# A nanobody against a sigma-70 region 2 domain protein

A single cysteine lies among the aromatic and charged side chains of the helical site examined here. The target is an RNA polymerase sigma-70 region 2 domain-containing protein from a Clostridiaceae bacterium, and the binder is a nanobody.

Target sequence: MNEREGQLLKMARNGNVKAFEELTAPHQRIVYNYLLLNCADEYEACRLSQDVFVRVFEMLISDAVDGDLFTCIYRTADEVRRQKAGASRMIS

Starting nanobody: QVQLQESGGGLVQAGGSLRLSCAASGSIFMLNLVGWYRQAPGKQREFVAISNFERTVYAGSVKGRFTISRDNAKNTVYLQMNSLEPEDTAVYYCNVRRGSREYWGQGTQVTVSA

All structures are computed, as is every judgement that a replacement strengthens, weakens or preserves binding; nothing is measured. Numbering runs sequentially along each chain, without an antibody scheme. Each candidate is made from, and compared with, the best design so far.

## Around the target's Cys46

The first candidate, V57K, replaces a CDR2 valine resting against the target's Glu42, Tyr43 and Cys46. It scores far below the starting design and yields no reliable pose. Lysine could in principle pair with Glu42, but a long, charged chain probably suits this patch less than a compact hydrophobic one.

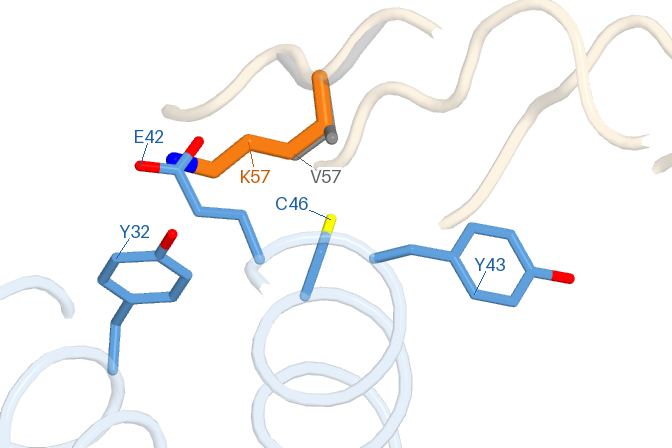
V57K laid onto the earlier design's pose near the target's Glu42, Tyr43 and Cys46, with the old side chain gray, the new one orange and target residues blue. Only one of the repeated predictions is pictured each time, with dashes for its possible hydrogen bonds; the text follows the consensus of the predictions, so the two can differ.

F29H, I50Y and R98K come together. On the target, the CDR1 phenylalanine contacts Val17, the CDR2 isoleucine covers Tyr43 and Cys46, and the CDR3 arginine grazes Gln50. The result is a much poorer predicted binder, again without a credible pose. Tyrosine may crowd the space that isoleucine fills, although no replacement can be singled out.

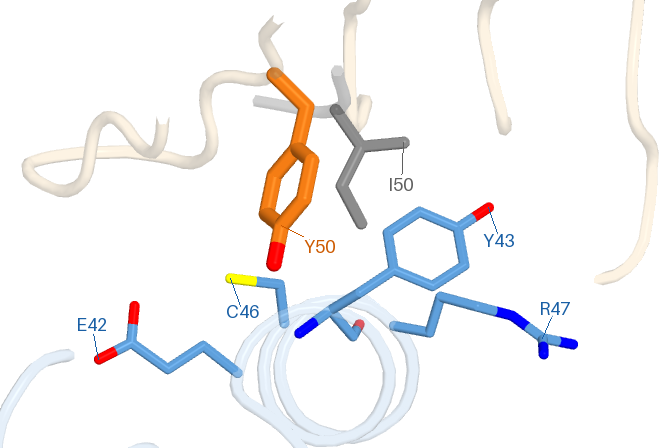
I50Y beside the target's Tyr43, Cys46 and Arg47.

## The hydrophobic patch and its acidic edges

M30P changes a CDR1 methionine that leans on the target's Glu21 and hydrogen-bonds to it through the backbone. This candidate scores above the start and is carried forward. Proline keeps the packing without the hydrogen bond, so the gain may come from a stiffer loop.

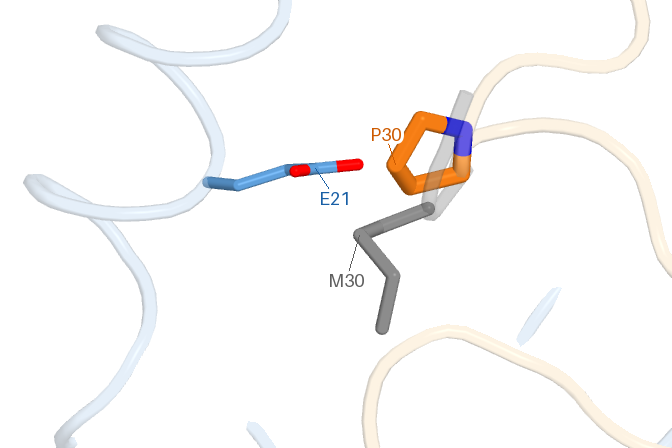
M30P next to the target's Glu21.

In this design the binder's Arg98 lies against the target's Val54 and forms a salt bridge with Glu58. Replacing it, in R98P, gives a poorer predicted binder. Proline only brushes Val54, and the binder's Asn52 no longer packs against the target's Cys46. A side chain with more reach seems preferable here.

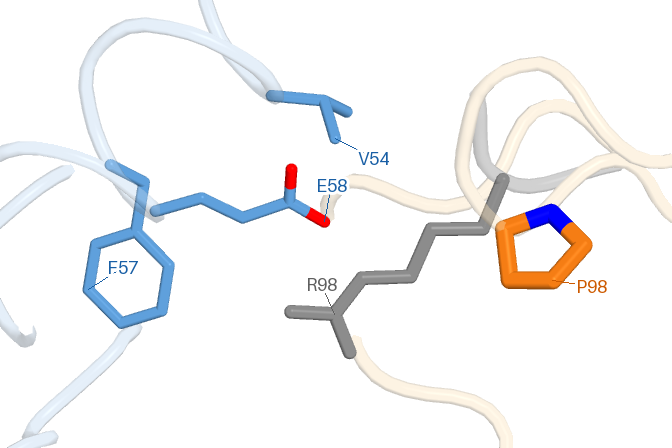
R98P near the target's Val54, Phe57 and Glu58.

L31I alters a CDR1 leucine nestled against the target's Val17, Phe20 and Phe57. The candidate falls far below the best design so far. Isoleucine trades Phe57 for the target's Phe53 and Val54, while CDR2 loses contacts with Cys46 and Arg29. Branching closer to the backbone may shift how the whole nanobody sits.

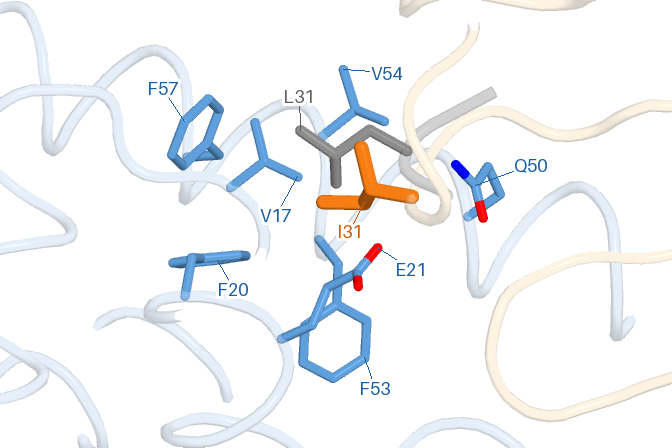
L31I among the target's Val17, Phe20, Phe53, Val54 and Phe57.

## Loop contacts around Arg29, Arg47 and Val17

N52A shortens a CDR2 asparagine that touches the target's Cys46 and hydrogen-bonds to its backbone. Predicted binding is much poorer. Alanine contacts the target's Gln50 instead, and the binder's Glu54 stops packing against Gln28 and Arg29. A methyl group is probably too small to support the loop.

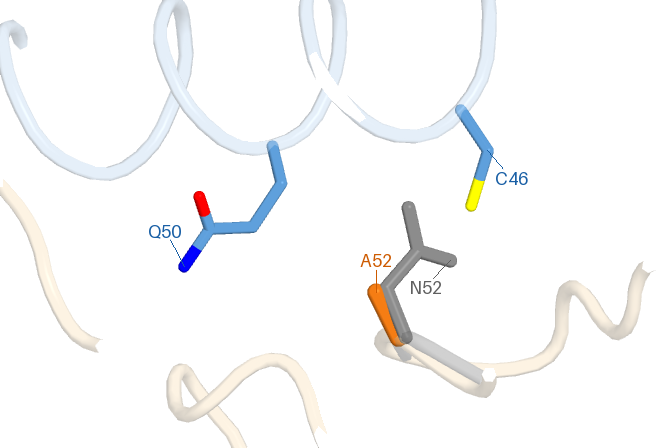
N52A near the target's Cys46 and Gln50.

The binder's Arg97, in CDR3, lies along the target's Arg47 despite their like charges and forms a salt bridge with Asp51. With R97L the design scores far lower, and no dependable pose emerges. Leucine removes the repulsion but presumably fits this charged surface badly.

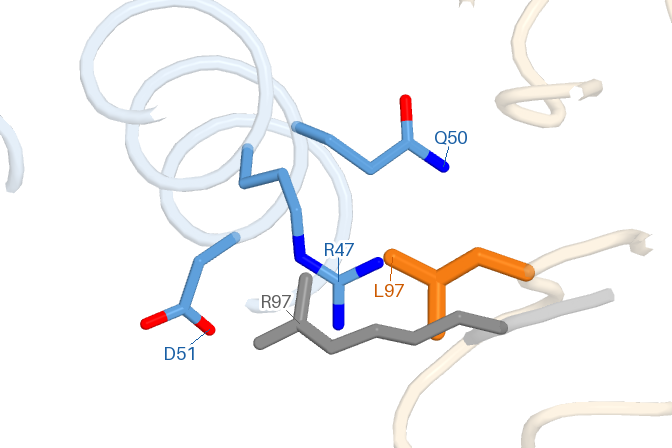
R97L by the target's Arg47, Gln50 and Asp51.

R55I replaces a CDR2 arginine that rests on the target's Tyr32, close to the positive charge of Arg29. It makes a better predicted binder and is kept. Isoleucine packs against the target's Arg29, Tyr32 and Cys46, and the binder's Glu54 gains a backbone hydrogen bond to Arg29. Relief of repulsion and added packing plausibly outweigh the losses, which include the bond from the binder's Asn52 to Cys46.

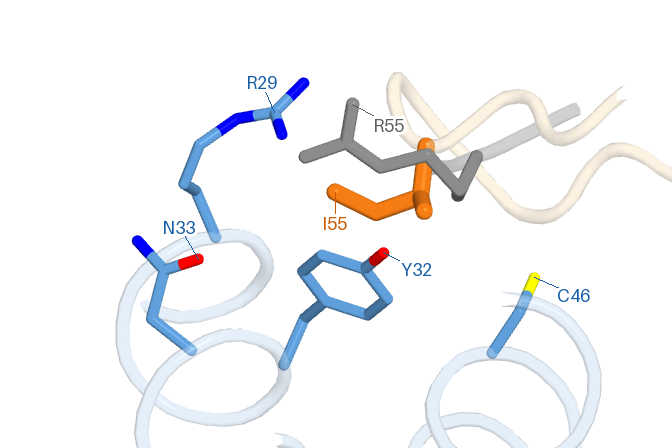
R55I with the target's Arg29, Tyr32 and Cys46.

F29N exchanges the CDR1 ring touching the target's Val17 for a small amide. Scoring above its parent, it becomes the best design so far. Asparagine still meets Val17, the binder's Pro30 joins it there, and framework Tyr37 gains a hydrogen bond to the target's Arg47. The smaller residue may let the nanobody settle closer.

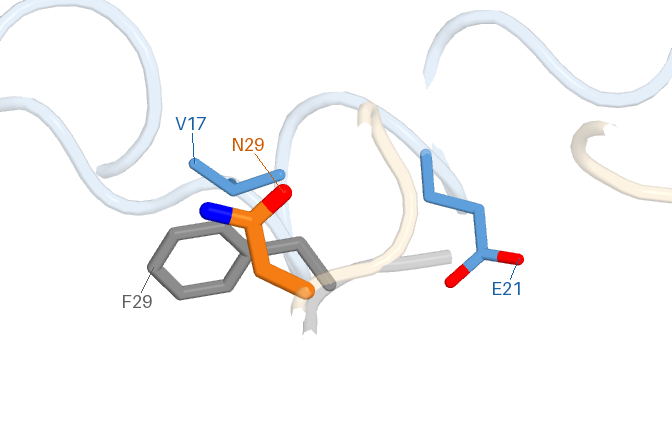
F29N beside the target's Val17 and Glu21.

R97N revisits the CDR3 arginine, which now hydrogen-bonds to the target's Gln50 as well as contacting Arg47 and Asp51. The candidate scores below the best design so far. Asparagine scarcely reaches Arg47 or Gln50 and makes no salt bridge, suggesting that polarity cannot substitute for arginine's length and charge.

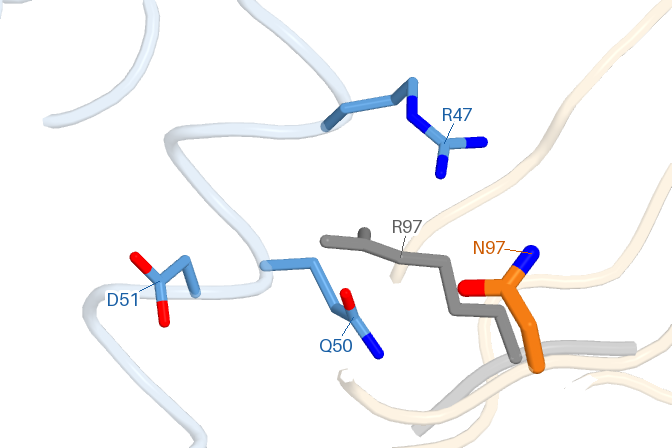
R97N near the target's Arg47, Gln50 and Asp51.

## CDR1 and the CDR2 flank

L33M, I55L and V57L vary hydrophobic shapes. On the target, the CDR1 leucine contacts Arg47 and Gln50, the isoleucine Arg29, Tyr32 and Cys46, and the valine Glu42 and Cys46. Together they produce a far poorer predicted binder. Methionine keeps the same partners, the binder's Leu55 retains only the target's Tyr32, and Leu57 now reaches that ring too. Framework Tyr37 loses its bond to Arg47. Shape appears to matter, though the blame cannot be divided.

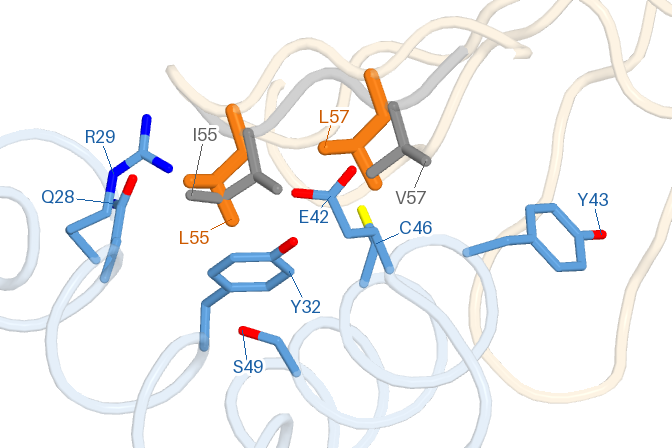
V57L and I55L around the target's Arg29, Tyr32, Glu42 and Cys46.

Another candidate combines P30W, at the proline touching the target's Val17 and Glu21, with I55R and V57S at the same CDR2 positions. It scores below the best design so far. Tryptophan spreads onto the target's Phe20, Gln28 and Phe53, and serine hydrogen-bonds to the Tyr43 backbone. However, arginine keeps only the target's Tyr32, and the binder's Leu33 and Tyr37 lose contacts, which may offset those additions.

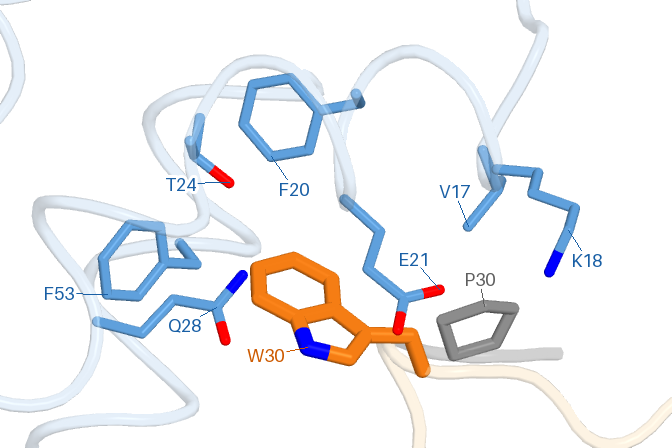
P30W among the target's Val17, Phe20, Glu21, Gln28 and Phe53.

V57M alone lengthens the residue facing the target's Glu42 and Cys46. Predicted binding is far poorer, with no trustworthy pose. Since methionine is uncharged and fares like lysine, length is a likely problem for both.

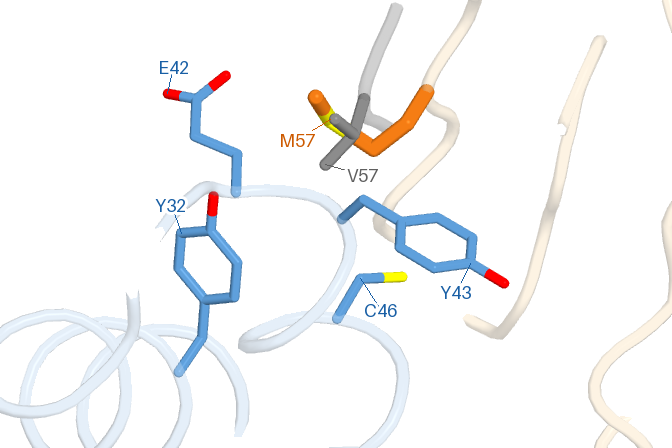
V57M near the target's Tyr32, Glu42, Tyr43 and Cys46.

## The loops around the target's Gln50

N32Y, N52L and R98Y all lie near the target's Gln50. The CDR1 asparagine grazes it, the CDR2 asparagine packs against it, and the arginine now only skims it, Val54 and Phe57. This combination is a better predicted binder and is retained. The binder's Tyr32 remains peripheral, Leu52 covers the target's Ser49 and Gln50, and Tyr98 rests on Val54 and Glu58, hydrogen-bonding to the latter. The backbone of the binder's Gly99 also bonds to Gln50. Better filling at positions 52 and 98 is a plausible cause, but neither is tested alone.

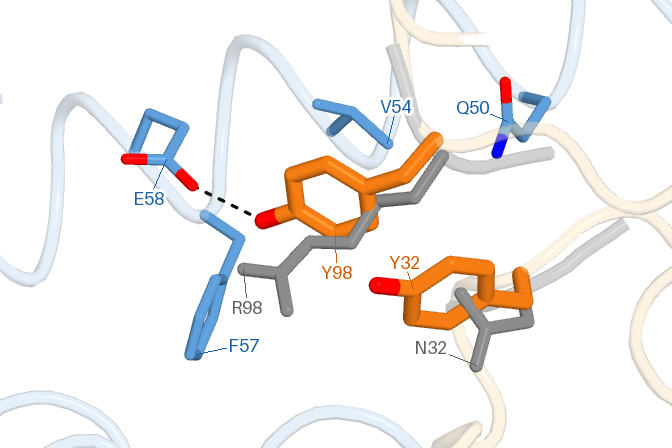
R98Y and N32Y near the target's Gln50, Val54, Phe57 and Glu58.

L33N, V57E and E102D replace the leucine on the target's Arg47 and Gln50, the valine on Glu42 and Cys46, and a CDR3 glutamate paired with Arg47. The candidate scores far below its parent. Asparagine loses Arg47, and the shorter aspartate finds no steady partner. The new glutamate hydrogen-bonds to the target's Tyr32 but sits near the like-charged Glu42. Any of these changes could contribute.

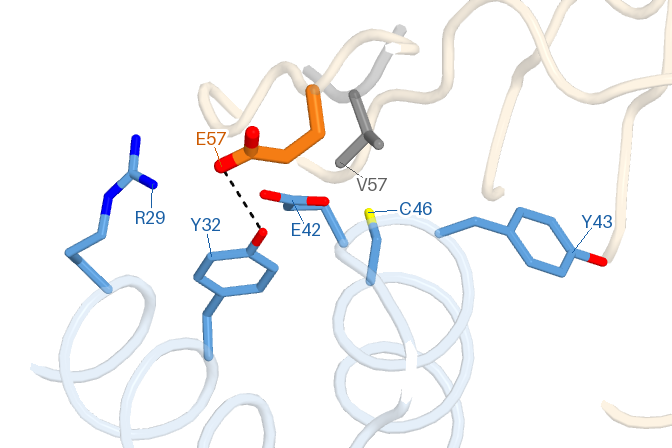
V57E with the target's Tyr32, Glu42 and Cys46.

G99P replaces the CDR3 glycine whose backbone bonds to the target's Gln50. It scores about level with the best design so far, which stays in place. Proline packs against the target's Val54, while the binder's Leu33 loses Gln50 and Arg97 loses its bonds to the Arg47 backbone and Asp51. New packing or rigidity may compensate.

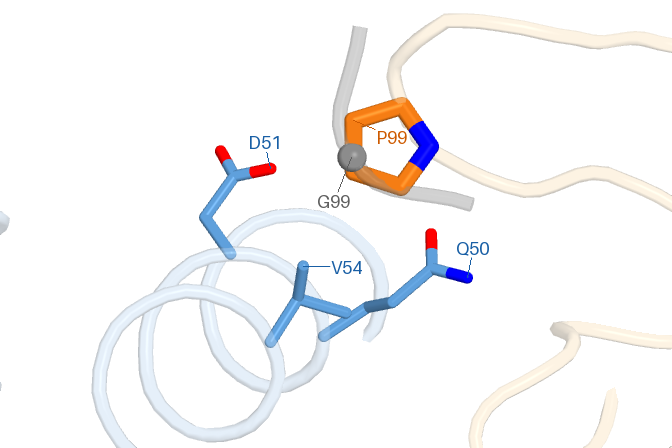
G99P near the target's Gln50, Asp51 and Val54.

Y32E, V57I and Y98R change the tyrosine grazing the target's Gln50, the valine on Glu42 and Cys46, and the tyrosine on Val54 and Glu58. The outcome is a poorer predicted binder. Isoleucine adds contact with the target's Tyr32, but glutamate and arginine hardly touch Gln50, and the binder's Arg97 and Gly99 lose polar bonds. A loosened CDR3 is one possible explanation.

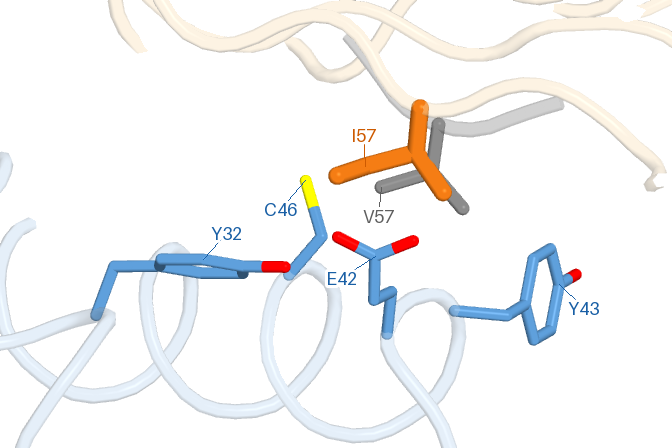
V57I beside the target's Tyr32, Glu42 and Cys46.

## What the target asks of a binder

The best design overall carries F29N, M30P, N32Y, N52L, R55I and R98Y. It is a far better predicted binder than the start, with a confidently modelled interface.

Final nanobody: QVQLQESGGGLVQAGGSLRLSCAASGSINPLYLVGWYRQAPGKQREFVAISLFEITVYAGSVKGRFTISRDNAKNTVYLQMNSLEPEDTAVYYCNVRYGSREYWGQGTQVTVSA

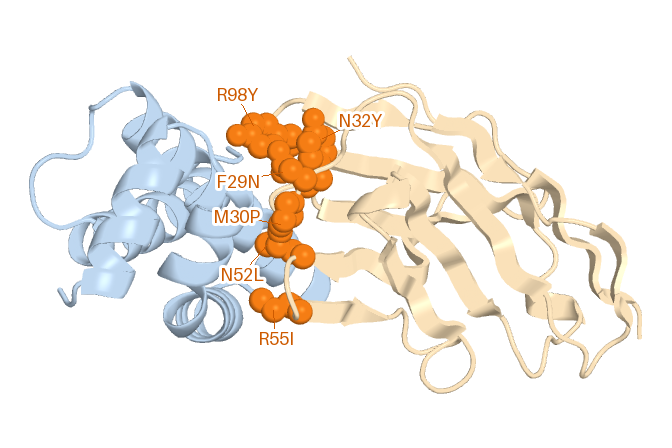
The final complex, with the target pale blue, the binder pale orange and side chains that differ from the start as orange spheres.

In CDR1, the predictions favor leucine at position 31 against the target's Val17, Phe20, Phe53 and Phe57, preceded by asparagine and proline at 29 and 30. In CDR2, they favor isoleucine at 55 against the target's Arg29 and Tyr32, and compact valine at 57 against Glu42 and Cys46. In CDR3, they favor arginine at 97, spanning the target's Arg47, Gln50 and Asp51.

The binder's Leu52 and Tyr98 are supported only as part of a combination, and its Leu33, Ile50 and Glu102 are never replaced alone. Framework Tyr37 and Phe47 cover the target's Tyr43 but go untested.

The predictions argue against long side chains at binder position 57, positive charge at 55, alanine at 52, proline at 98 and shorter, neutral residues at 97. Even isoleucine for leucine at 31 is strongly disfavored, so matching shape appears to matter as much as matching chemistry.